Tuning a minibinder against a flavin reductase like protein

The target is a flavin reductase like domain-containing protein from Pseudonocardiaceae.

Target sequence: MDRTGERFRRTASRFPTGVTVLSTVVDGQPHGMTVNAFTSVSVDPLMILVSVNHDSRTYRHISSSAVFAVTMLSAGQEGVARAFADPKRPSGARSFVDIPWRAAPYTGCPILPEGVGYFDCVLDRIHPVGDHAVLIGAVRAFDVLTGRPPLLFLHSEFTEPGRPSPKGKQR

Starting binder: DWDKLTDAFVRLIRKAQKKKAKSGKEDSEKAAEYYEEFLKLKEGKENIEKGLELLKEFAKEVGLDNEEDMKEILK

Here is the predicted structure of the unmutated complex.
Amino acid sequence: MDRTGERFRRTASRFPTGVTVLSTVVDGQPHGMTVNAFTSVSVDPLMILVSVNHDSRTYRHISSSAVFAVTMLSAGQEGVARAFADPKRPSGARSFVDIPWRAAPYTGCPILPEGVGYFDCVLDRIHPVGDHAVLIGAVRAFDVLTGRPPLLFLHSEFTEPGRPSPKGKQR
Amino acid sequence: DWDKLTDAFVRLIRKAQKKKAKSGKEDSEKAAEYYEEFLKLKEGKENIEKGLELLKEFAKEVGLDNEEDMKEILK
């Protein structure tokens, strides 16, 4: 990556995000990857988006399955985030070894119940944008999972929320 | 409406995957091509009958166009 690309990534890393696992199921096999480029989009209809490198294995699987789920990770799941970010991770169910997951209610895509919440989606749109694709998901099911603090990504490092302001309250 | 037809297309893809688990990967590329074309019709707000025709064409290609399968797909 050249100097302009490095400056771009460094600048972008100043914006804190949550961390998610983007997942799908193809031929009964689960697939997933770590994504921090997630946002909710619409309440009517219920829509979310993720942005993924179009060369990723998981993107290719989603393009053929037409379904995906997003699990927002909790602070204790840094190891999960690192495992699903590894380009050398095994394919399919082997990438979920020692990572608890269950089938999402509508699509069957894997969700990670130790996260903070999930969205269970049908693929609504694909917009190619440079080296990425923006995936719009039409949400068919969703819920809060645990009450744990979320996993955050800032300065290209995993962290968690600080304490609330004392009595910056209220109310 | 387009949301119901989209859900039907997803059900068709899932049924095709279960059937082709016996035959291999080529049908995954076909599913992606059909669904991409379907999404283009939906985004362009084409007549919904064109989307239905595309769904039926894919069902025929993957051997799921019989009455019982189509009833389940289009419910």
């Amino acid at each position: 990556m050249d100097r302009t690309g490095e400056r771009f990534r460094r600048t972008a890393s100043r914006f804190p995000t949550g961390v998610t696992v983007l997942s799908t199921v193809v031929d009964g096999q689960p697939h997933g990857m770590t994504v921090n480029a997630f946002t909710s989009v619409s309440v009517d209809p219920l829509m979310i988006l993720v942005s993924v490198n179009h060369d990723s294995r998981t993107y290719r699987h989603i393009s053929s399955s037409a379904v995906f789920a997003v699990t927002m990770l909790s602070a204790g799941q840094e190891g999960v985030a690192r495992a699903f970010a590894d380009p050398k991770r095994p394919s399919g169910a082997r990438s979920f070894v020692d990572i608890p997951w269950r089938a999402a209610p509508y699509t069957g895509c894997p969700i990670l119940p130790e996260g903070v919440g999930y969205f269970d989606c049908v693929l609504d749109r694909i917009h190619p944008v440079g080296d990425h694709a923006v995936l719009i998901g039409a949400v068919r099911a969703f819920d809060v999972l645990t009450g744990r603090p979320p996993l955050l990504f800032l300065h290209s490092e995993f962290t968690e929320p600080g304490r609330p302001s004392p009595k910056g309250k209220q109310r | 409406d387009w949301d119901k037809l989209t859900d039907a297309f997803v059900r068709l893809i899932r049924k095709a995957q279960k059937k082709k688990a016996k035959s291999g990967k080529e049908d995954s590329e076909k599913a992606a091509e059909y669904y991409e074309e379907f999404l283009k019709l939906k985004e362009g707000k084409e007549n919904i009958e064109k989307g239905l025709e595309l769904l039926k064409e894919f069902a025929k290609e993957v051997g799921l166009d019989n009455e019982e399968d189509m009833k389940e797909i289009l419910k």

All structures and binding outcomes here come from computation, not experiment.

1. Problem: What happens when the binder takes Asp3 to Gln, Val10 to Thr, Ala32 to Leu and Glu43 to Gln? Val10 rests on target Val122 and Ala32 on target Ser64, while the others make glancing contact. Solution: The variant ranks far worse, with no reliable bound pose. Added polarity at 10 or crowding at 32 may be responsible.

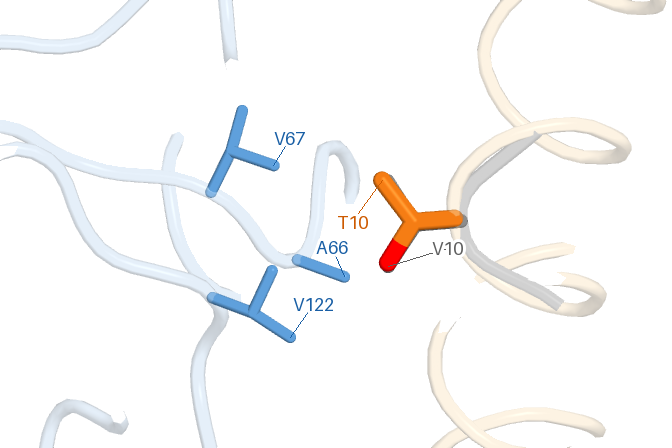
Val10 to Thr overlaid near target Val122, with the old side chain gray, the new orange and target residues blue. Only one of the repeated predictions is pictured each time, with dashes for its possible hydrogen bonds; the text goes by what most predictions agree on, which may be fewer bonds.

2. Problem: How about Lys20 to Leu, Ala31 to Pro and Glu43 to Trp? Lys20 has no steady partner, Ala31 grazes target Ser64, and Glu43 grazes target Arg125 and His127. Solution: It scores below the incumbent, and its placement is uncertain. Proline probably disturbs the binder's second helix.

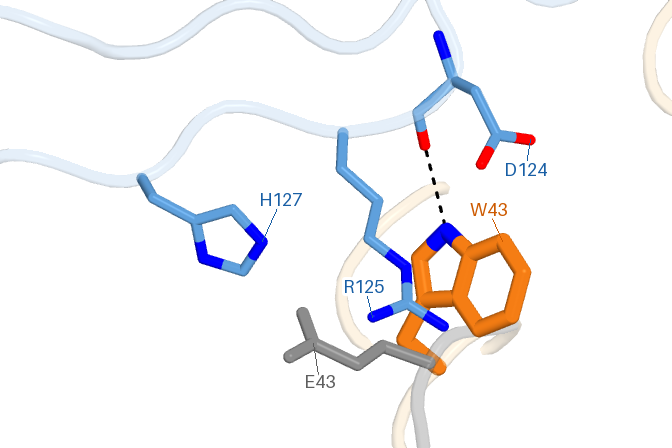
Glu43 to Trp beside target Asp124, Arg125 and His127.

3. Problem: What do Gln17 to Val, Ala32 to Tyr and Tyr35 to Phe do? Gln17 skims the target around Asp27, and Ala32 meets target Ser64. Tyr35 lies against target Ala66 and Leu123, hydrogen bonding to the latter's backbone. Solution: Predicted binding weakens sharply, leaving no dependable pose. Phenylalanine lacks the bonding hydroxyl, and tyrosine may be too large for position 32.

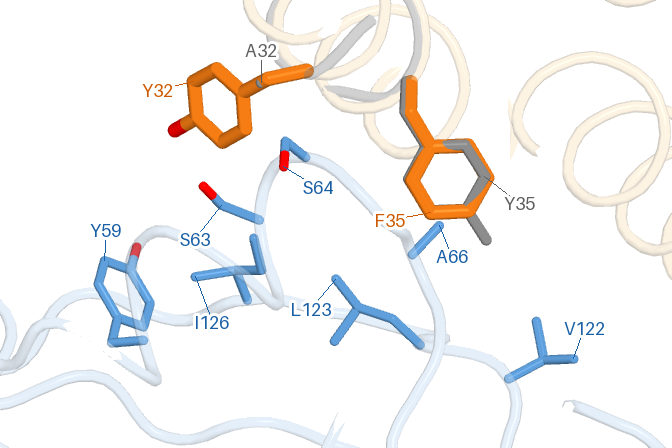
Tyr35 to Phe and Ala32 to Tyr overlaid near target Ser64, Ala66 and Leu123.

4. Problem: Do Ala21 to Arg and Leu74 to Phe matter? Neither original residue steadily touches the target. Solution: The ranking is essentially unchanged, and the incumbent stays. Neither replacement finds a lasting partner, which likely explains the tie.

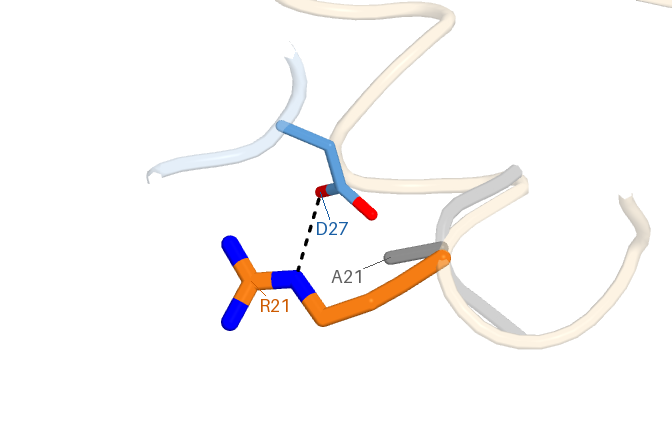
Ala21 to Arg near target Asp27.

5. Problem: What follows from Asp3 to Leu, Val10 to Met, Ala31 to Asn and Tyr35 to Arg? Asp3 and Ala31 brush the target, while Val10 and Tyr35 cover its Val122, Ala66 and Leu123. Solution: The predicted effect is strongly negative, and no clear pose emerges. Arginine's charge plausibly suits that nonpolar patch poorly.

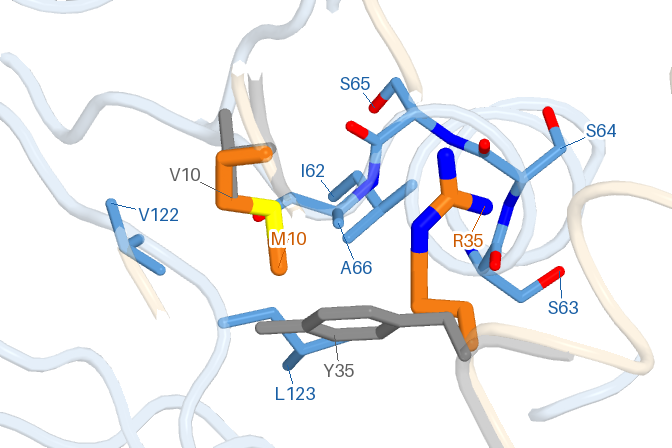
Val10 to Met and Tyr35 to Arg overlaid near target Ala66, Val122 and Leu123.

6. Problem: How about Lys15 to Leu, Lys20 to Ala, Ala21 to Arg and Ser28 to Glu? Only Ser28 reaches the target, grazing its Asp27 and Ser64. Solution: The variant ranks better and becomes the incumbent. Glu28 hydrogen bonds to target His61 and rests on Ser64, Arg21 forms a salt bridge with target Asp27, and binder Leu39 gains contact with target Leu123. Arg21 brought no evident gain in variant 4, so it may need these companions.

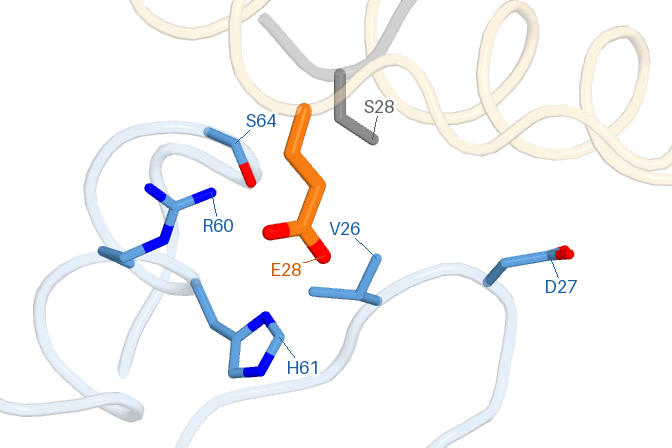
Ser28 to Glu among target Asp27, His61 and Ser64.

7. Problem: What comes of Val10 to Asp, Glu28 to Asn, Ala31 to Leu and Lys42 to Ile? The old residues respectively meet target Val67, bond to His61, graze Ser64 and form a salt bridge with Asp124. Solution: It scores far below the incumbent and cannot be placed reliably. Burying a charge at 10 and removing the salt bridge could both hurt.

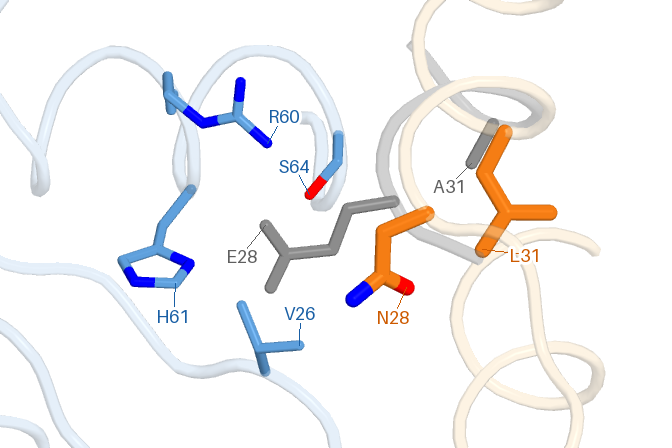
Glu28 to Asn and Ala31 to Leu overlaid near target His61 and Ser64.

8. Problem: What about Asp7 to Val with Glu28 to Arg? Asp7 hydrogen bonds to target Tyr106 and pairs with Arg140, while Glu28 engages target His61 and Ser64. Solution: Binding is predicted to weaken greatly, with no trustworthy pose. Losing two acids that face basic target regions is a likely cause.

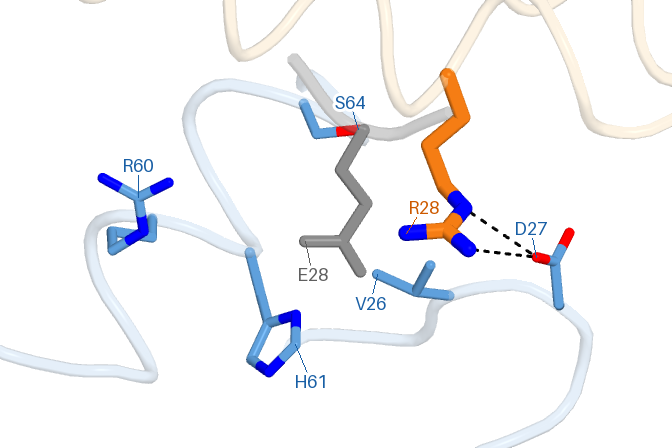
Glu28 to Arg near target Arg60, His61 and Ser64.

9. Problem: How do Gln17 to Ile, Arg21 to Ala, Glu28 to Ser and Glu43 to Asp fare? Gln17 bonds to the backbone of target Asp27, and Arg21 pairs with its side chain. Glu28 bonds to target His61, and Glu43 skims target His127. Solution: The variant ranks far worse, its pose unresolved. It probably dismantles the polar network around target Asp27 and His61.

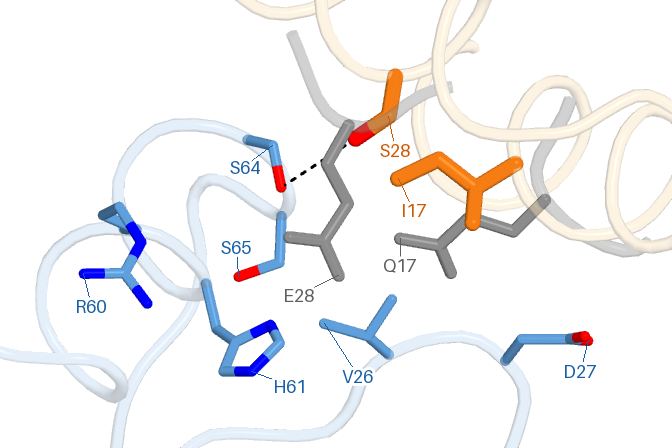
Gln17 to Ile and Glu28 to Ser near target Asp27 and His61.

10. Problem: What do Gln17 to Arg and Glu28 to Tyr bring? Gln17 contacts target Val26 and Asp27, and Glu28 contacts target His61 and Ser64. Solution: The predicted effect is heavily negative, with no convincing complex. These larger side chains may not reproduce the original hydrogen bond geometry.

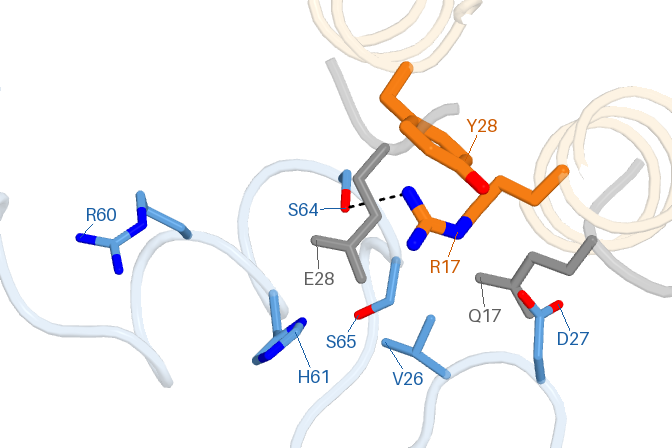
Gln17 to Arg and Glu28 to Tyr beside target Val26, Asp27 and His61.

11. Problem: What happens with Asp7 to Phe, Arg21 to Lys and Glu28 to Lys? The originals make polar links to target Tyr106 and Arg140, to Asp27, and to His61, respectively. Solution: It ranks worse. Phe7 lies against target Val122 and Arg140, Lys28 meets target Val26, and Lys21 has no steady partner. Binder Gln17 loses its backbone bond and Leu39 its contact with target Leu123. The new packing apparently cannot repay these losses.

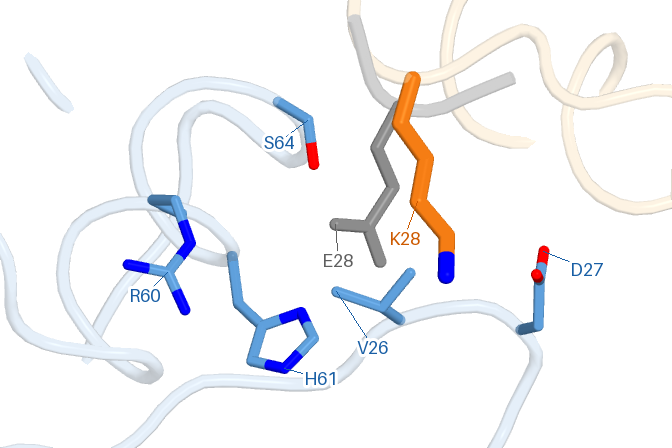
Glu28 to Lys near target Val26, His61 and Ser64.

12. Problem: How about Asp3 to Leu, Asp7 to Phe, Ile13 to Ala and Glu26 to Arg? Asp7 holds target Tyr106 and Arg140, Ile13 rests on target Ser65, and the others touch lightly. Solution: The variant scores far below the incumbent and lacks a reliable pose. Shrinking Ile13 may compound the loss of Asp7's bonds.

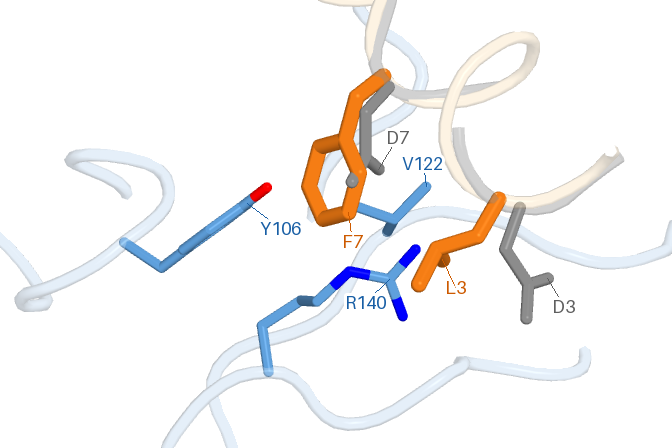
Asp7 to Phe and Asp3 to Leu overlaid near target Tyr106 and Arg140.

13. Problem: What do Gln17 to Val, Lys25 to Asp and Glu26 to Phe do? Gln17 bonds to target Asp27's backbone, Lys25 has no steady partner, and Glu26 brushes target Val26. Solution: They are predicted to weaken binding. Phe26 settles on target Val26 and binder Arg14 bonds to target Tyr106's backbone, but Val17 merely leans on Asp27. Its missing hydrogen bond may outweigh the gains.

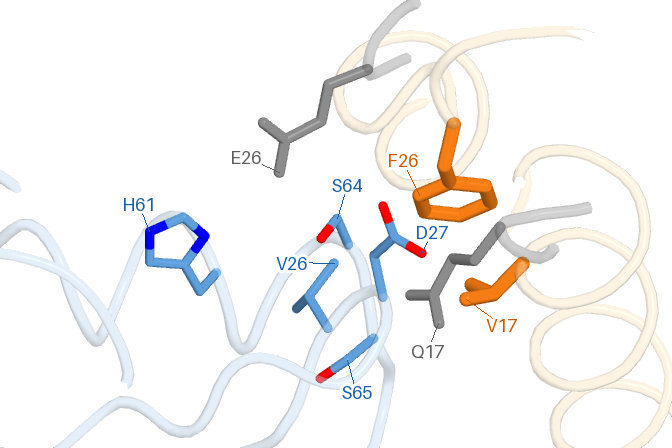
Gln17 to Val and Glu26 to Phe beside target Val26 and Asp27.

14. Problem: Do Ser23 to Glu, Tyr34 to Phe and Phe58 to Tyr matter? They sit in a binder loop, the second helix and the third, all without steady target contact. Solution: The variant scores above the incumbent and replaces it. The new residues also stay off the target, so their contacts do not explain the gain.

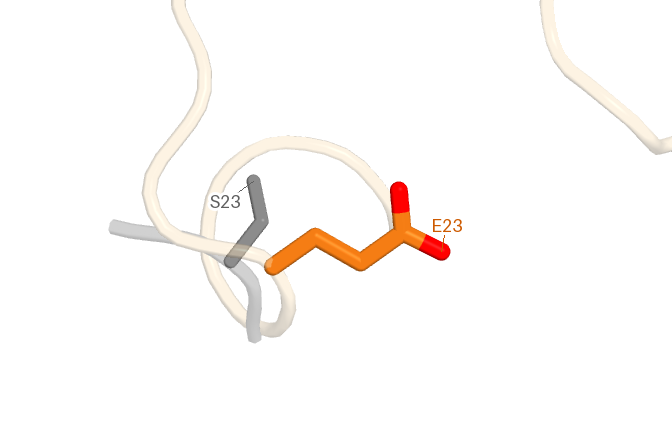
Ser23 to Glu, with no target residue close enough to draw.

15. Problem: What about Gln17 to Val with Glu43 to Asp? Gln17 still lies against target Val26 and bonds to Asp27's backbone, while Glu43 has no lasting contact. Solution: It ranks far worse. Asp43 gains a salt bridge with target Arg125, but Val17 hardly reaches its neighbours, and Glu28 loses its bonds to target His61 and Ser64. Gln17 may help hold that whole region in place.

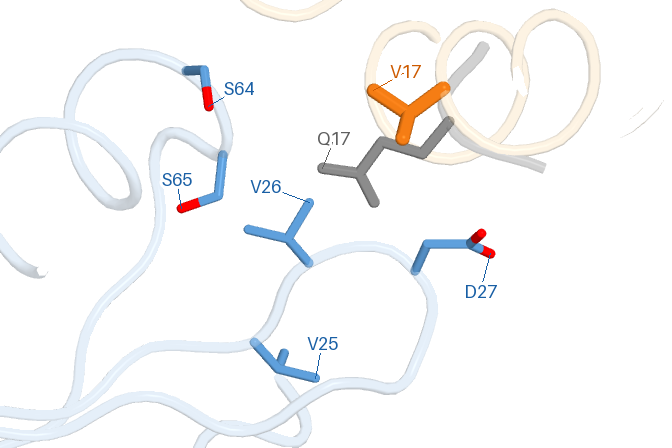
Gln17 to Val near target Val26, Asp27 and Ser64.

16. Problem: How do Ile13 to Leu, Glu28 to Val and Tyr35 to Asn fare? Their target partners are, respectively, Ser65, His61 with Ser64, and Ala66 with Leu123. Solution: Predicted binding drops steeply. Leu13 and Val28 only skim the surface, and Asn35 bonds to target Ser63's backbone instead. That bond seems a poor trade for the lost packing and polar links.

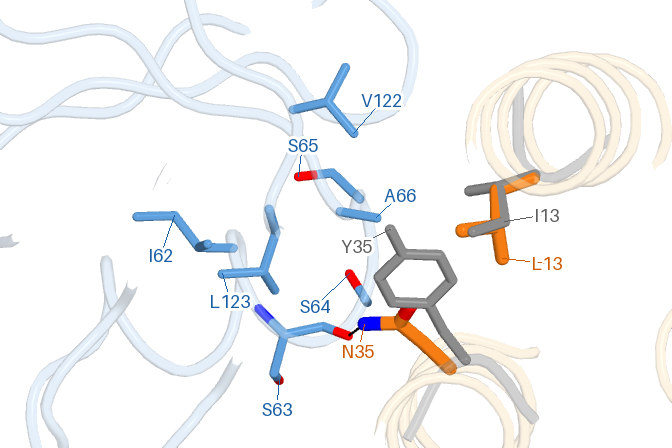
Tyr35 to Asn and Ile13 to Leu near target Ser63, Ser65 and Leu123.

17. Problem: What follows from Glu26 to Phe with Glu37 to Lys? Neither glutamate, in the loop or the second helix, now touches the target steadily. Solution: The predicted effect is positive, and both mutations are kept. Phe26 lies across target Val26 and Asp27, while Lys37 finds no steady partner. Unlike in variant 13, Gln17 remains, so the ring plausibly adds packing without that sacrifice, though Lys37 may contribute.

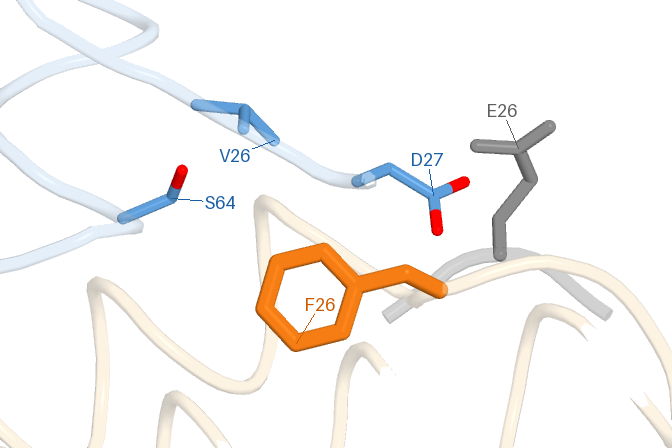
Glu26 to Phe beside target Val26 and Asp27.

Variant 17 is the best overall. It combines the mutations of variants 6, 14 and 17, ranks far better than the start and has a confidently modelled interface.

Final binder: DWDKLTDAFVRLIRLAQKKARKEGKFDEEKAAEFYEKFLKLKEGKENIEKGLELLKEYAKEVGLDNEEDMKEILK

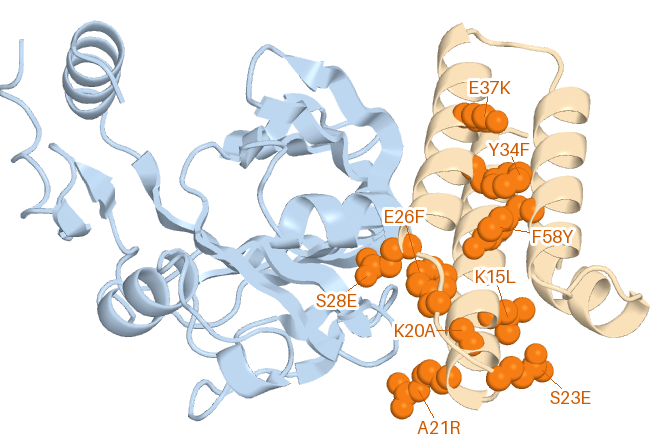
The final complex, with the target pale blue, the binder pale orange and changed side chains as orange spheres.

What does this target want? The predictions favor a packed centre surrounded by specific polar links. Binder Val10, Ile13 and Leu39 supply nonpolar side chains for target Val122, Ser65 and the strand around Leu123, while Tyr35 offers both a ring and a hydroxyl for that strand's backbone. Small alanines at 31 and 32 fit against target Ser64.

Around this centre, the predictions favor acids at binder 7 (for target Tyr106 and Arg140) and 28 (for His61 and Ser64), and lysine at 42 for target Asp124. Target Asp27 takes a backbone hydrogen bond from Gln17, with Arg21 and aromatic Phe26 packed alongside.

Because mutations always come in groups, the cautions are inferences: avoid replacing Asp7, Gln17, Glu28 or Tyr35, making position 10 polar, or enlarging 31 and 32. Here, new contacts that cost existing hydrogen bonds are predicted to be poor bargains.